Q: How does an antibody grip a site that mixes exposed backbone, acidic side chains and aromatic rings, each calling for different chemistry? That is the problem posed by this Rieske domain-containing protein.

Target: MGVRIAGKKDVPEGGCIAVDTPDGRAVALFNVAGQIYALDNTCPHAGGPLGEGYLEDKTVTCPWHGWSFDVTTGECQNNPDAAAQCLKTTVQGEDVLID

Starting antibody Fv: VH: QVQLQQSGAELVKPGASVKLSCKASGYTSTSYWIYWVKQRPGQGLEWIGEIRLLNDKTNFNEKFKSKATLTVDKSSSTAYMQLSSLTSEDSAVYYCTRWPPHDYWGQGTLVTVSA VL: DIQMTQSPASLSVSVGETVTITCRASENIDDALAWYQQKQGKSPQLLVYAADFLADGVPSRFSGSGSGTQYSLKINSLQSEDFGSYYCQHNIGHTWTFGGGTKLEIK

Co-folded model of the target and the binder:
Amino acid sequence: MGVRIAGKKDVPEGGCIAVDTPDGRAVALFNVAGQIYALDNTCPHAGGPLGEGYLEDKTVTCPWHGWSFDVTTGECQNNPDAAAQCLKTTVQGEDVLID
Amino acid sequence: QVQLQQSGAELVKPGASVKLSCKASGYTSTSYWIYWVKQRPGQGLEWIGEIRLLNDKTNFNEKFKSKATLTVDKSSSTAYMQLSSLTSEDSAVYYCTRWPPHDYWGQGTLVTVSA
Amino acid sequence: DIQMTQSPASLSVSVGETVTITCRASENIDDALAWYQQKQGKSPQLLVYAADFLADGVPSRFSGSGSGTQYSLKINSLQSEDFGSYYCQHNIGHTWTFGGGTKLEIK
Repeated sequence: MGVRIAGKKDVPEGGCIAVDTPDGRAVALFNVAGQIYALDNTCPHAGGPLGEGYLEDKTVTCPWHGWSFDVTTGECQNNPDAAAQCLKTTVQGEDVLID
Repeated sequence: QVQLQQSGAELVKPGASVKLSCKASGYTSTSYWIYWVKQRPGQGLEWIGEIRLLNDKTNFNEKFKSKATLTVDKSSSTAYMQLSSLTSEDSAVYYCTRWPPHDYWGQGTLVTVSA
Repeated sequence: DIQMTQSPASLSVSVGETVTITCRASENIDDALAWYQQKQGKSPQLLVYAADFLADGVPSRFSGSGSGTQYSLKINSLQSEDFGSYYCQHNIGHTWTFGGGTKLEIK
């Protein structure tokens, strides 16, 4: 099964955080209407931390350069040839797990 | 509509401290950051630091790390910046702003440090 | 620290002219470049982010361009409301720096 990287309450509805996995991966977690989504935390533009971005609905805006991504698909609004990397997470009880 | 409303002008003595406020309204999320910017009369813009409403995380321009303290009150959506050990070099207009993708700026707070 | 060199420091131009303001970074900033306008006695306003994306509500006579270390703001067919000061600003990594500014004055 996966590894615990956060508690559900660490990611309030409409909020997002950046966390590191025990094996050193940087993960951004987003709560959209009660559902947890995950992206690689590294913005594909210049490496800004997506989990420290501004989340509105399903769109996160990187705090460094203002590129925006759909957190459910990784699609970028600013460049159709760019995408954030989606990661699979599961919620088990109060825990958010990643494989 | 997003708005940032800053506290009024301050006239203070050297060596004192002052606490400036920046009240945000119209936001739908607490994930945003409030950025603070200094502008001395006739000079350019200087980034001081930033604070995130969600978790109080801060980042600072190293130049201002010992000068400025940033806090937030989530219940009132208000960010605060305290400036300590004031000197004439601290006389400036101080802006709060939220960015990106759309910028929103407070109206600025004039701080005058006068012996 | 990445240094931002903005030029020119001031410009005196007439309504209807085309203006180009430049910003040079001391190292590659990967389009991490914004442009702001500040009118006398007012707060700055974002014009361009990520080098070439216009902020909402900004007239199409403004455009940003550049890559690597060289960036420009262009104003086509200058209007009377465009006079004021202009600043570039970068953020790559954890460092934020504004350029020195360009004062755009009516001739």

A: It needs hydrogen-bond partners for the polar groups and a close fit against the rings. All structures and outcomes here are model predictions rather than experimental findings. Numbering is sequential along each chain; antibody residues are marked VH or VL, and unmarked residues belong to the target.

Q: The backbone of VL D30 hydrogen-bonds to H45. What does VL D30H do?

A: Predicted binding is about the same, so the starting design stays. The histidine only grazes H45, suggesting that this hydrogen bond matters little here.

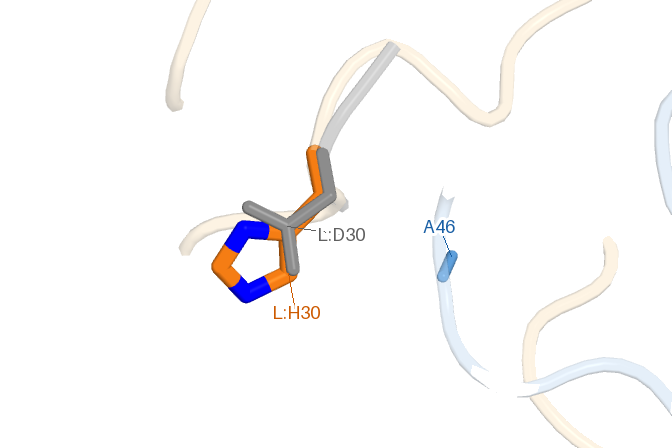
VL D30H near A46, with the old side chain gray, the new one orange and the target blue. Throughout, dashed lines are the polar contacts of just the one model drawn; the description keeps to bonds found in a majority of the models.

Q: VL F53 rests against N78. What about VL F53L?

A: The two are about level by the score, and the swap is not kept. Leucine just brushes W67 and N78, while VL I92 gains packing on W64, which may compensate.

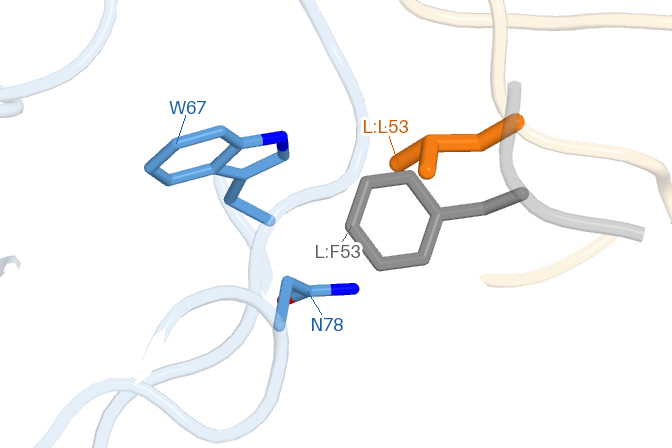
VL F53L beside W67 and N78.

Q: VH R52 hydrogen-bonds to the backbone of C16, G51 and G53 and lies against E52. How does VH R52K fare?

A: It is predicted to impair binding and is dropped. Lysine keeps the C16 and G51 bonds and forms a salt bridge with E52, but misses G53. VH S29 also loses its packing on Y54, as does VH K57 on E52. Pairing charges apparently cannot make up for the altered fit.

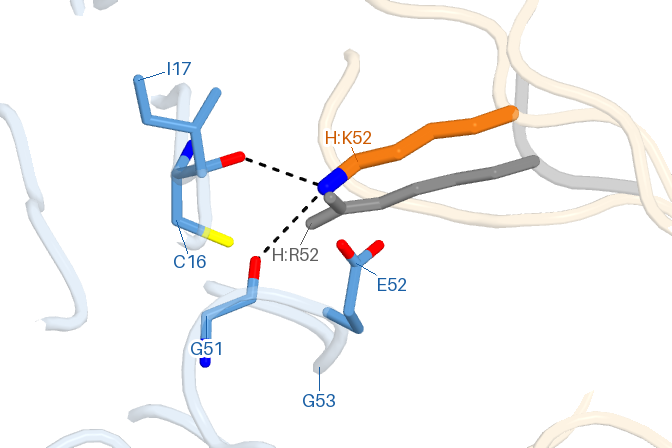
VH R52K among C16, I17, G51, E52 and G53.

Q: VH Y35 makes only glancing contact with P63. What follows from VH Y35L?

A: The variant is inferior by the score, so tyrosine stays. Leucine has no stable target contact, and CDR-H3 shifts: VH W99 gains P63 and VH P100 gains Y54, while VH P101 loses T61. The tyrosine ring may help position that loop.

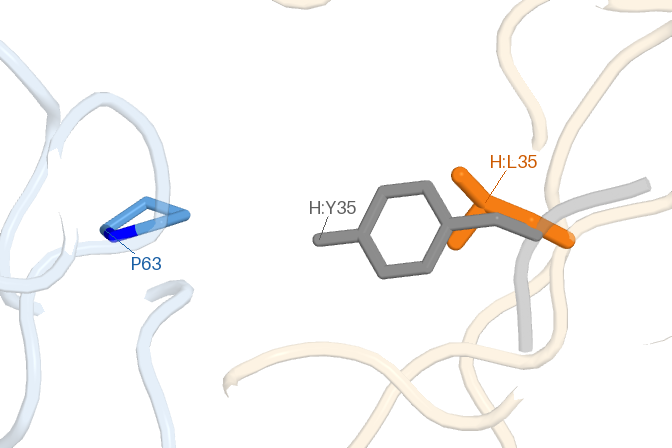
VH Y35L near P63.

Q: The next step combines VH S29D/L54G with VL N91D/G93N. VH S29 bonds to the G14 and L55 backbone and touches Y54, and VH L54 meets P12. VL N91 packs against W64, which VL G93 skims. What happens?

A: The set is predicted to impair binding severely and is discarded. No reliable pose emerges, so the new contacts are unknown. Aspartate may be unwelcome near backbone carbonyls, but no single swap can be blamed.

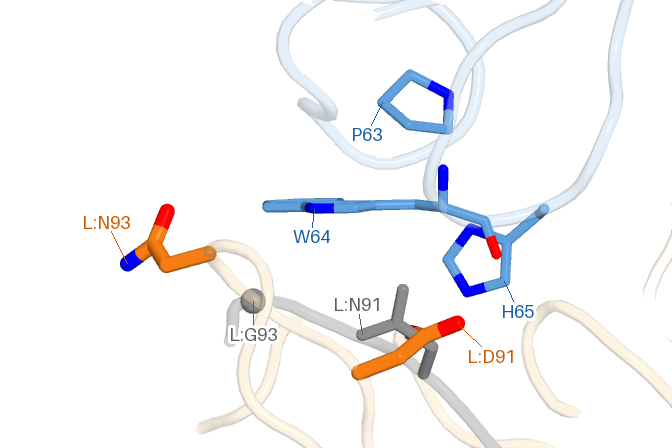
VL N91D/G93N with P63, W64 and H65.

Q: What about VH Y27S/W33Y/L54F with VL D31E? VH W33 lies against E52 and bonds to its backbone, and VH L54 meets P12. VH Y27 grazes Y54, and VL D31 grazes H45.

A: By the score this is inferior, and it is not kept. VH Y33 hardly reaches E52, VH F54 moves to I17, and VH S27 still grazes Y54. VL E31 holds no contact, and VH P101 loses T61. Losing tryptophan's broad ring and NH donor is a plausible cause, though not an isolated one.

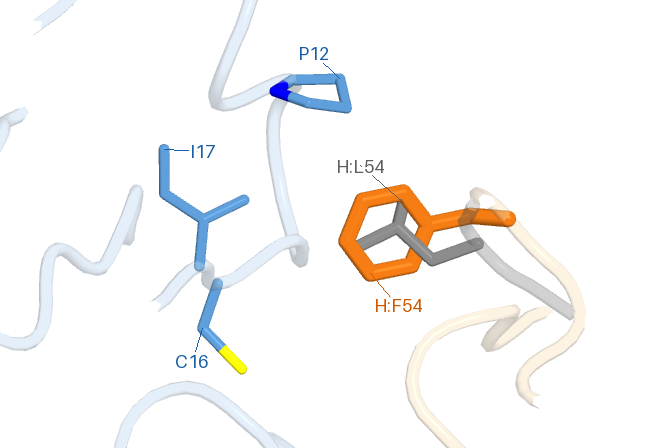
VH L54F near P12, C16 and I17.

Q: VH S31 bonds to the L55 backbone, and VH L54 rests on P12. How does VH S31R/L54I compare?

A: It is far inferior by the score, leaving the start in place. The complex has no dependable pose. Arginine may be too bulky for serine's niche, although the branched isoleucine could also contribute.

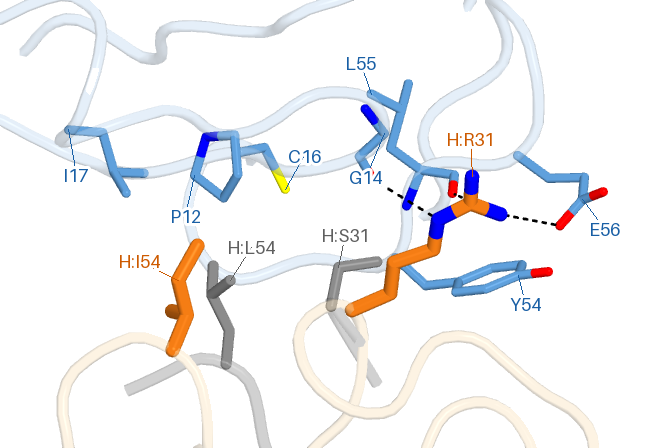
VH S31R/L54I with target residues including P12, C16, Y54 and L55.

Q: The methyl group of VL A32 sits against H65. What does VL A32G do?

A: It is predicted to improve binding and gives the best design so far. Glycine scarcely touches H65, but VL I92 now packs on W64 and VH R98 hydrogen-bonds to Y54. Removing the methyl may let the surrounding loops settle more favorably.

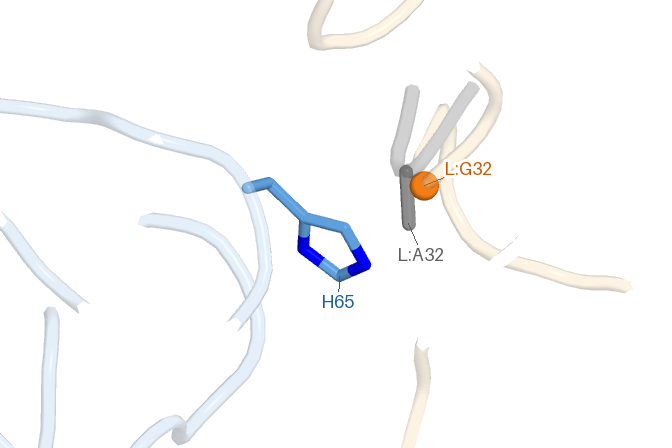
VL A32G beside H65.

Q: On that background, take VH Y35N/P100D with VL Y49Q/A50S. VH P100 packs against T61 and P63, and VL Y49 against G66. VH Y35 brushes P63, and VL A50 brushes H65 and W67. What is the result?

A: It is inferior by the score, so none of these swaps carries forward. VL S50 packs on H65 and bonds to its backbone, but VL Q49 only skims H65 and VH N35 holds no contact. VH D100 shifts to Y54, and the bonds from VH R98 to Y54 and VH S29 to G14 disappear. Trading rings for polar groups may cost more than the new contacts return.

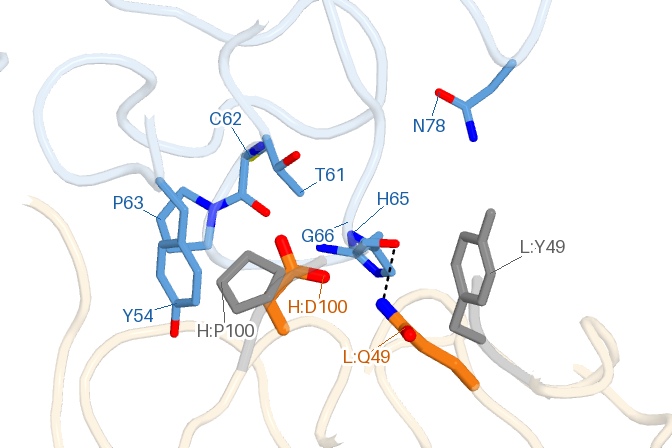
VH P100D and VL Y49Q with target residues including Y54, T61, P63, H65 and G66.

Q: VL F53 still rests on N78. What does VL F53L do alongside VL G32?

A: Here it is predicted to impair binding, so phenylalanine stays. Leucine still packs on N78, but VL I92 loses W64. The same swap gained that contact earlier, suggesting that its effect depends on how the neighboring loops sit.

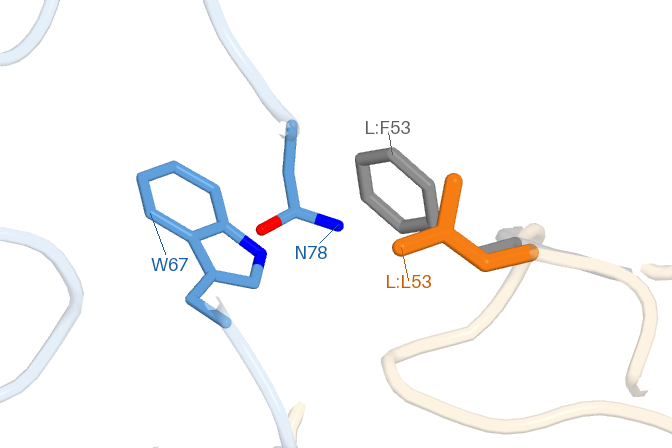
VL F53L with W67 and N78.

Q: Consider VH W99I with VL N91P/G93L/H94S. VH W99 covers H65 and G66. VL N91 hydrogen-bonds with P63, W64 and H65, and VL G93 skims W64. VL H94 bonds to E52 and packs on P63 and W64. How does this step fare?

A: It is set aside as inferior by the score. VL L93 packs on E52 and P63 and makes a backbone bond with P63, which VH I99 also meets. However, VL P91 only grazes P63 and W64, and VL S94 disengages. Proline lacks both asparagine's side-chain amide and a backbone NH, which may explain part of the loss.

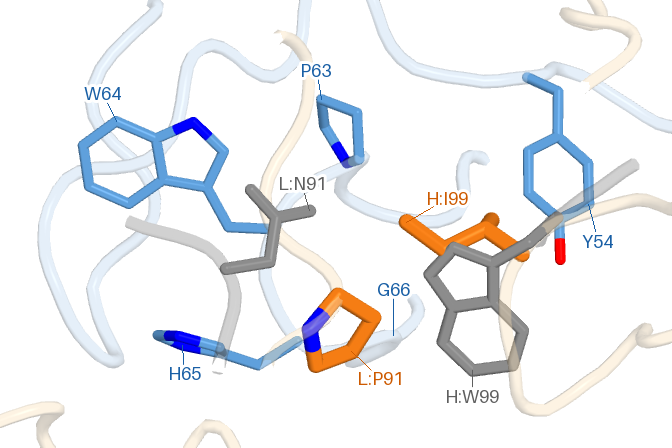
VH W99I and VL N91P near Y54, P63, W64, H65 and G66.

Q: And VH L53P with VL D30Y/G32A/T95V? VL D30 lightly touches H45 and A46, and VL G32 lightly touches H65. Neither VH L53 nor VL T95 has a lasting contact.

A: Together they are predicted to impair binding and are dropped. VL Y30 bonds through its backbone to H45 and VL A32 packs on H65, while VH P53 and VL V95 remain unengaged. Packing is lost between VL I92 and W64, VH R98 and Y54, and VH L54 and P12. This fits the restored methyl undoing glycine's benefit, though the other swaps may contribute.

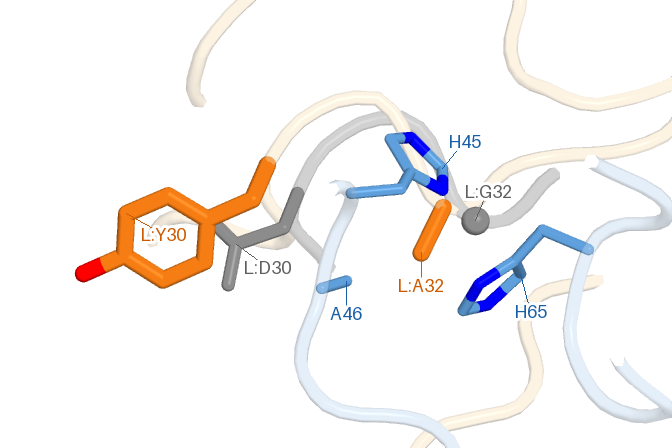
VL D30Y/G32A near H45, A46 and H65.

Q: VH S31 bonds to the L55 backbone, and VL D30 skims H45 and A46. What comes of VH S31T with VL D30L?

A: The pair is superior by the score and becomes the best design so far. Threonine keeps the L55 bond and adds packing on G15 and C16. Leucine rests on A46 and bonds through its backbone to H45. The added packing may outweigh the loss of the VH S29 bond to G14 and the VH L54 contact with P12.

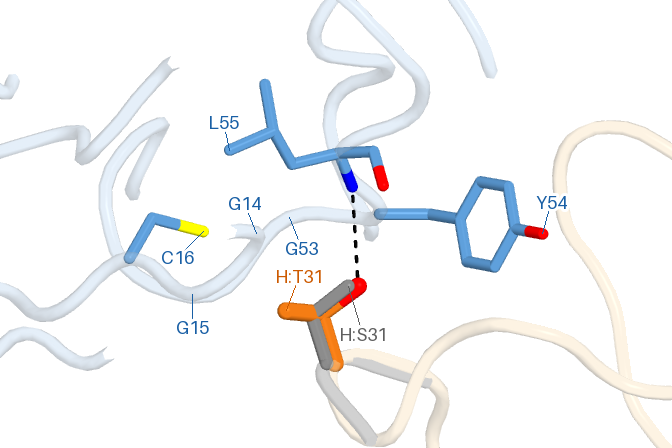
VH S31T with target residues including G15, C16 and L55.

Q: What about VH L53M with VL L30D? VH L53 has no stable contact, while VL L30 has those with H45 and A46.

A: Predicted binding is essentially unchanged, so both leucines stay. Aspartate keeps the backbone bond to H45 without packing on A46, and methionine holds no contact. This hints that threonine supplied more of the previous gain.

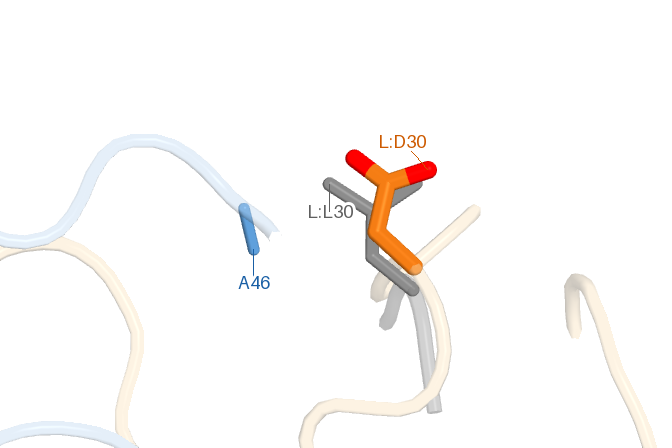
VL L30D beside A46.

Q: Now take VH R52M/L53M with VL I92K/T95V. VH R52 bonds to the C16, G51 and G53 backbone and lies on E52, and VL I92 meets W64. VH L53 and VL T95 are unengaged. What happens?

A: The combination is predicted to improve binding, and all of it is carried forward. VH M52 packs on E52 without arginine's bonds, and the other new residues have no stable contacts. VH T31 moves its bond from L55 to the C16 backbone and trades G15 packing for E52, while VL H90 gains H65. Threonine may partly take over arginine's role, but the contacts do not clearly explain the gain.

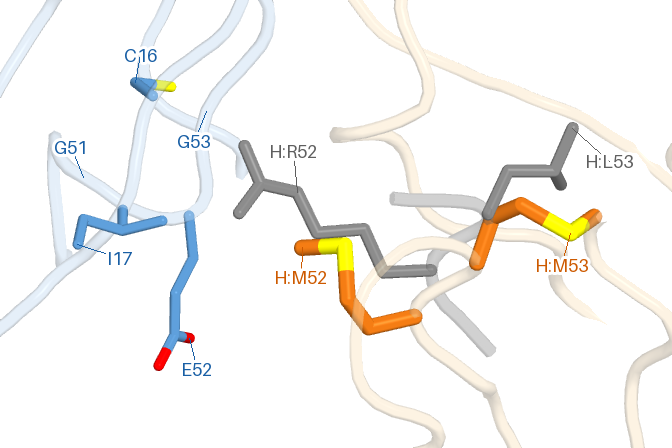
VH R52M/L53M among C16, I17, G51, E52 and G53.

Q: How about VH T30V/T31V with VL G32D/N91Y? VH T30 grazes P12, and VH T31 holds C16 and E52. VL G32 skims H45 and H65, while VL N91 packs on W64 and bonds through its backbone to H65.

A: This is far inferior by the score and is discarded, with no trustworthy pose to interpret. Valine lacks threonine's hydroxyl, and the larger VL residues may crowd W64 and H65, but these possibilities cannot be separated.

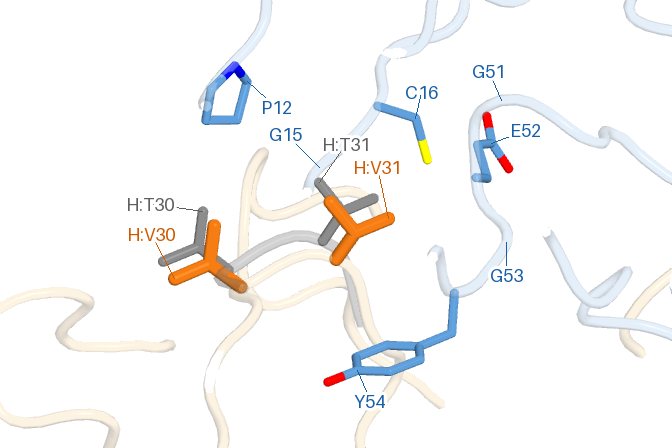
VH T30V/T31V laid onto the earlier design's pose, near target residues including P12, C16 and E52.

Q: Which design is best overall?

A: It carries VH S31T/R52M/L53M and VL D30L/A32G/I92K/T95V. It is far superior to the start by the score, and its interface is confidently predicted.

Final design: VH: QVQLQQSGAELVKPGASVKLSCKASGYTSTTYWIYWVKQRPGQGLEWIGEIMMLNDKTNFNEKFKSKATLTVDKSSSTAYMQLSSLTSEDSAVYYCTRWPPHDYWGQGTLVTVSA VL: DIQMTQSPASLSVSVGETVTITCRASENILDGLAWYQQKQGKSPQLLVYAADFLADGVPSRFSGSGSGTQYSLKINSLQSEDFGSYYCQHNKGHVWTFGGGTKLEIK

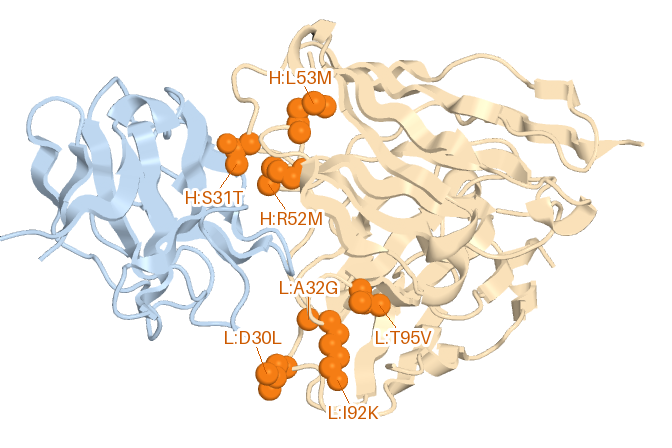
The final complex, with the target pale blue, the binder pale orange and side chains that differ from the start as orange spheres.

Q: What does this target want from a binder?

A: The predictions favor small hydroxyl residues, VH S29 and VH T31, against the backbone of G14 and C16. Around E52 they favor packing from VH W33 and VH M52, with a salt bridge from VH K57. Rings cover Y54, T61, P63 and G66, supplied by VH Y27, VH Y32, VH W99, VH P100, VH P101 and VL Y49. Near W64 and H65, the favored arrangement is tiny VL G32 alongside VL H90, VL N91 and VL H94, with aromatic VL F53 on N78. VL position 30 appears tolerant.

The predictions disfavor leucine at VH 35 and lysine at VH 52. On the less certain evidence of combined swaps, they also disfavor arginine or valine at VH 31, larger residues at VL 32, and replacing VL N91.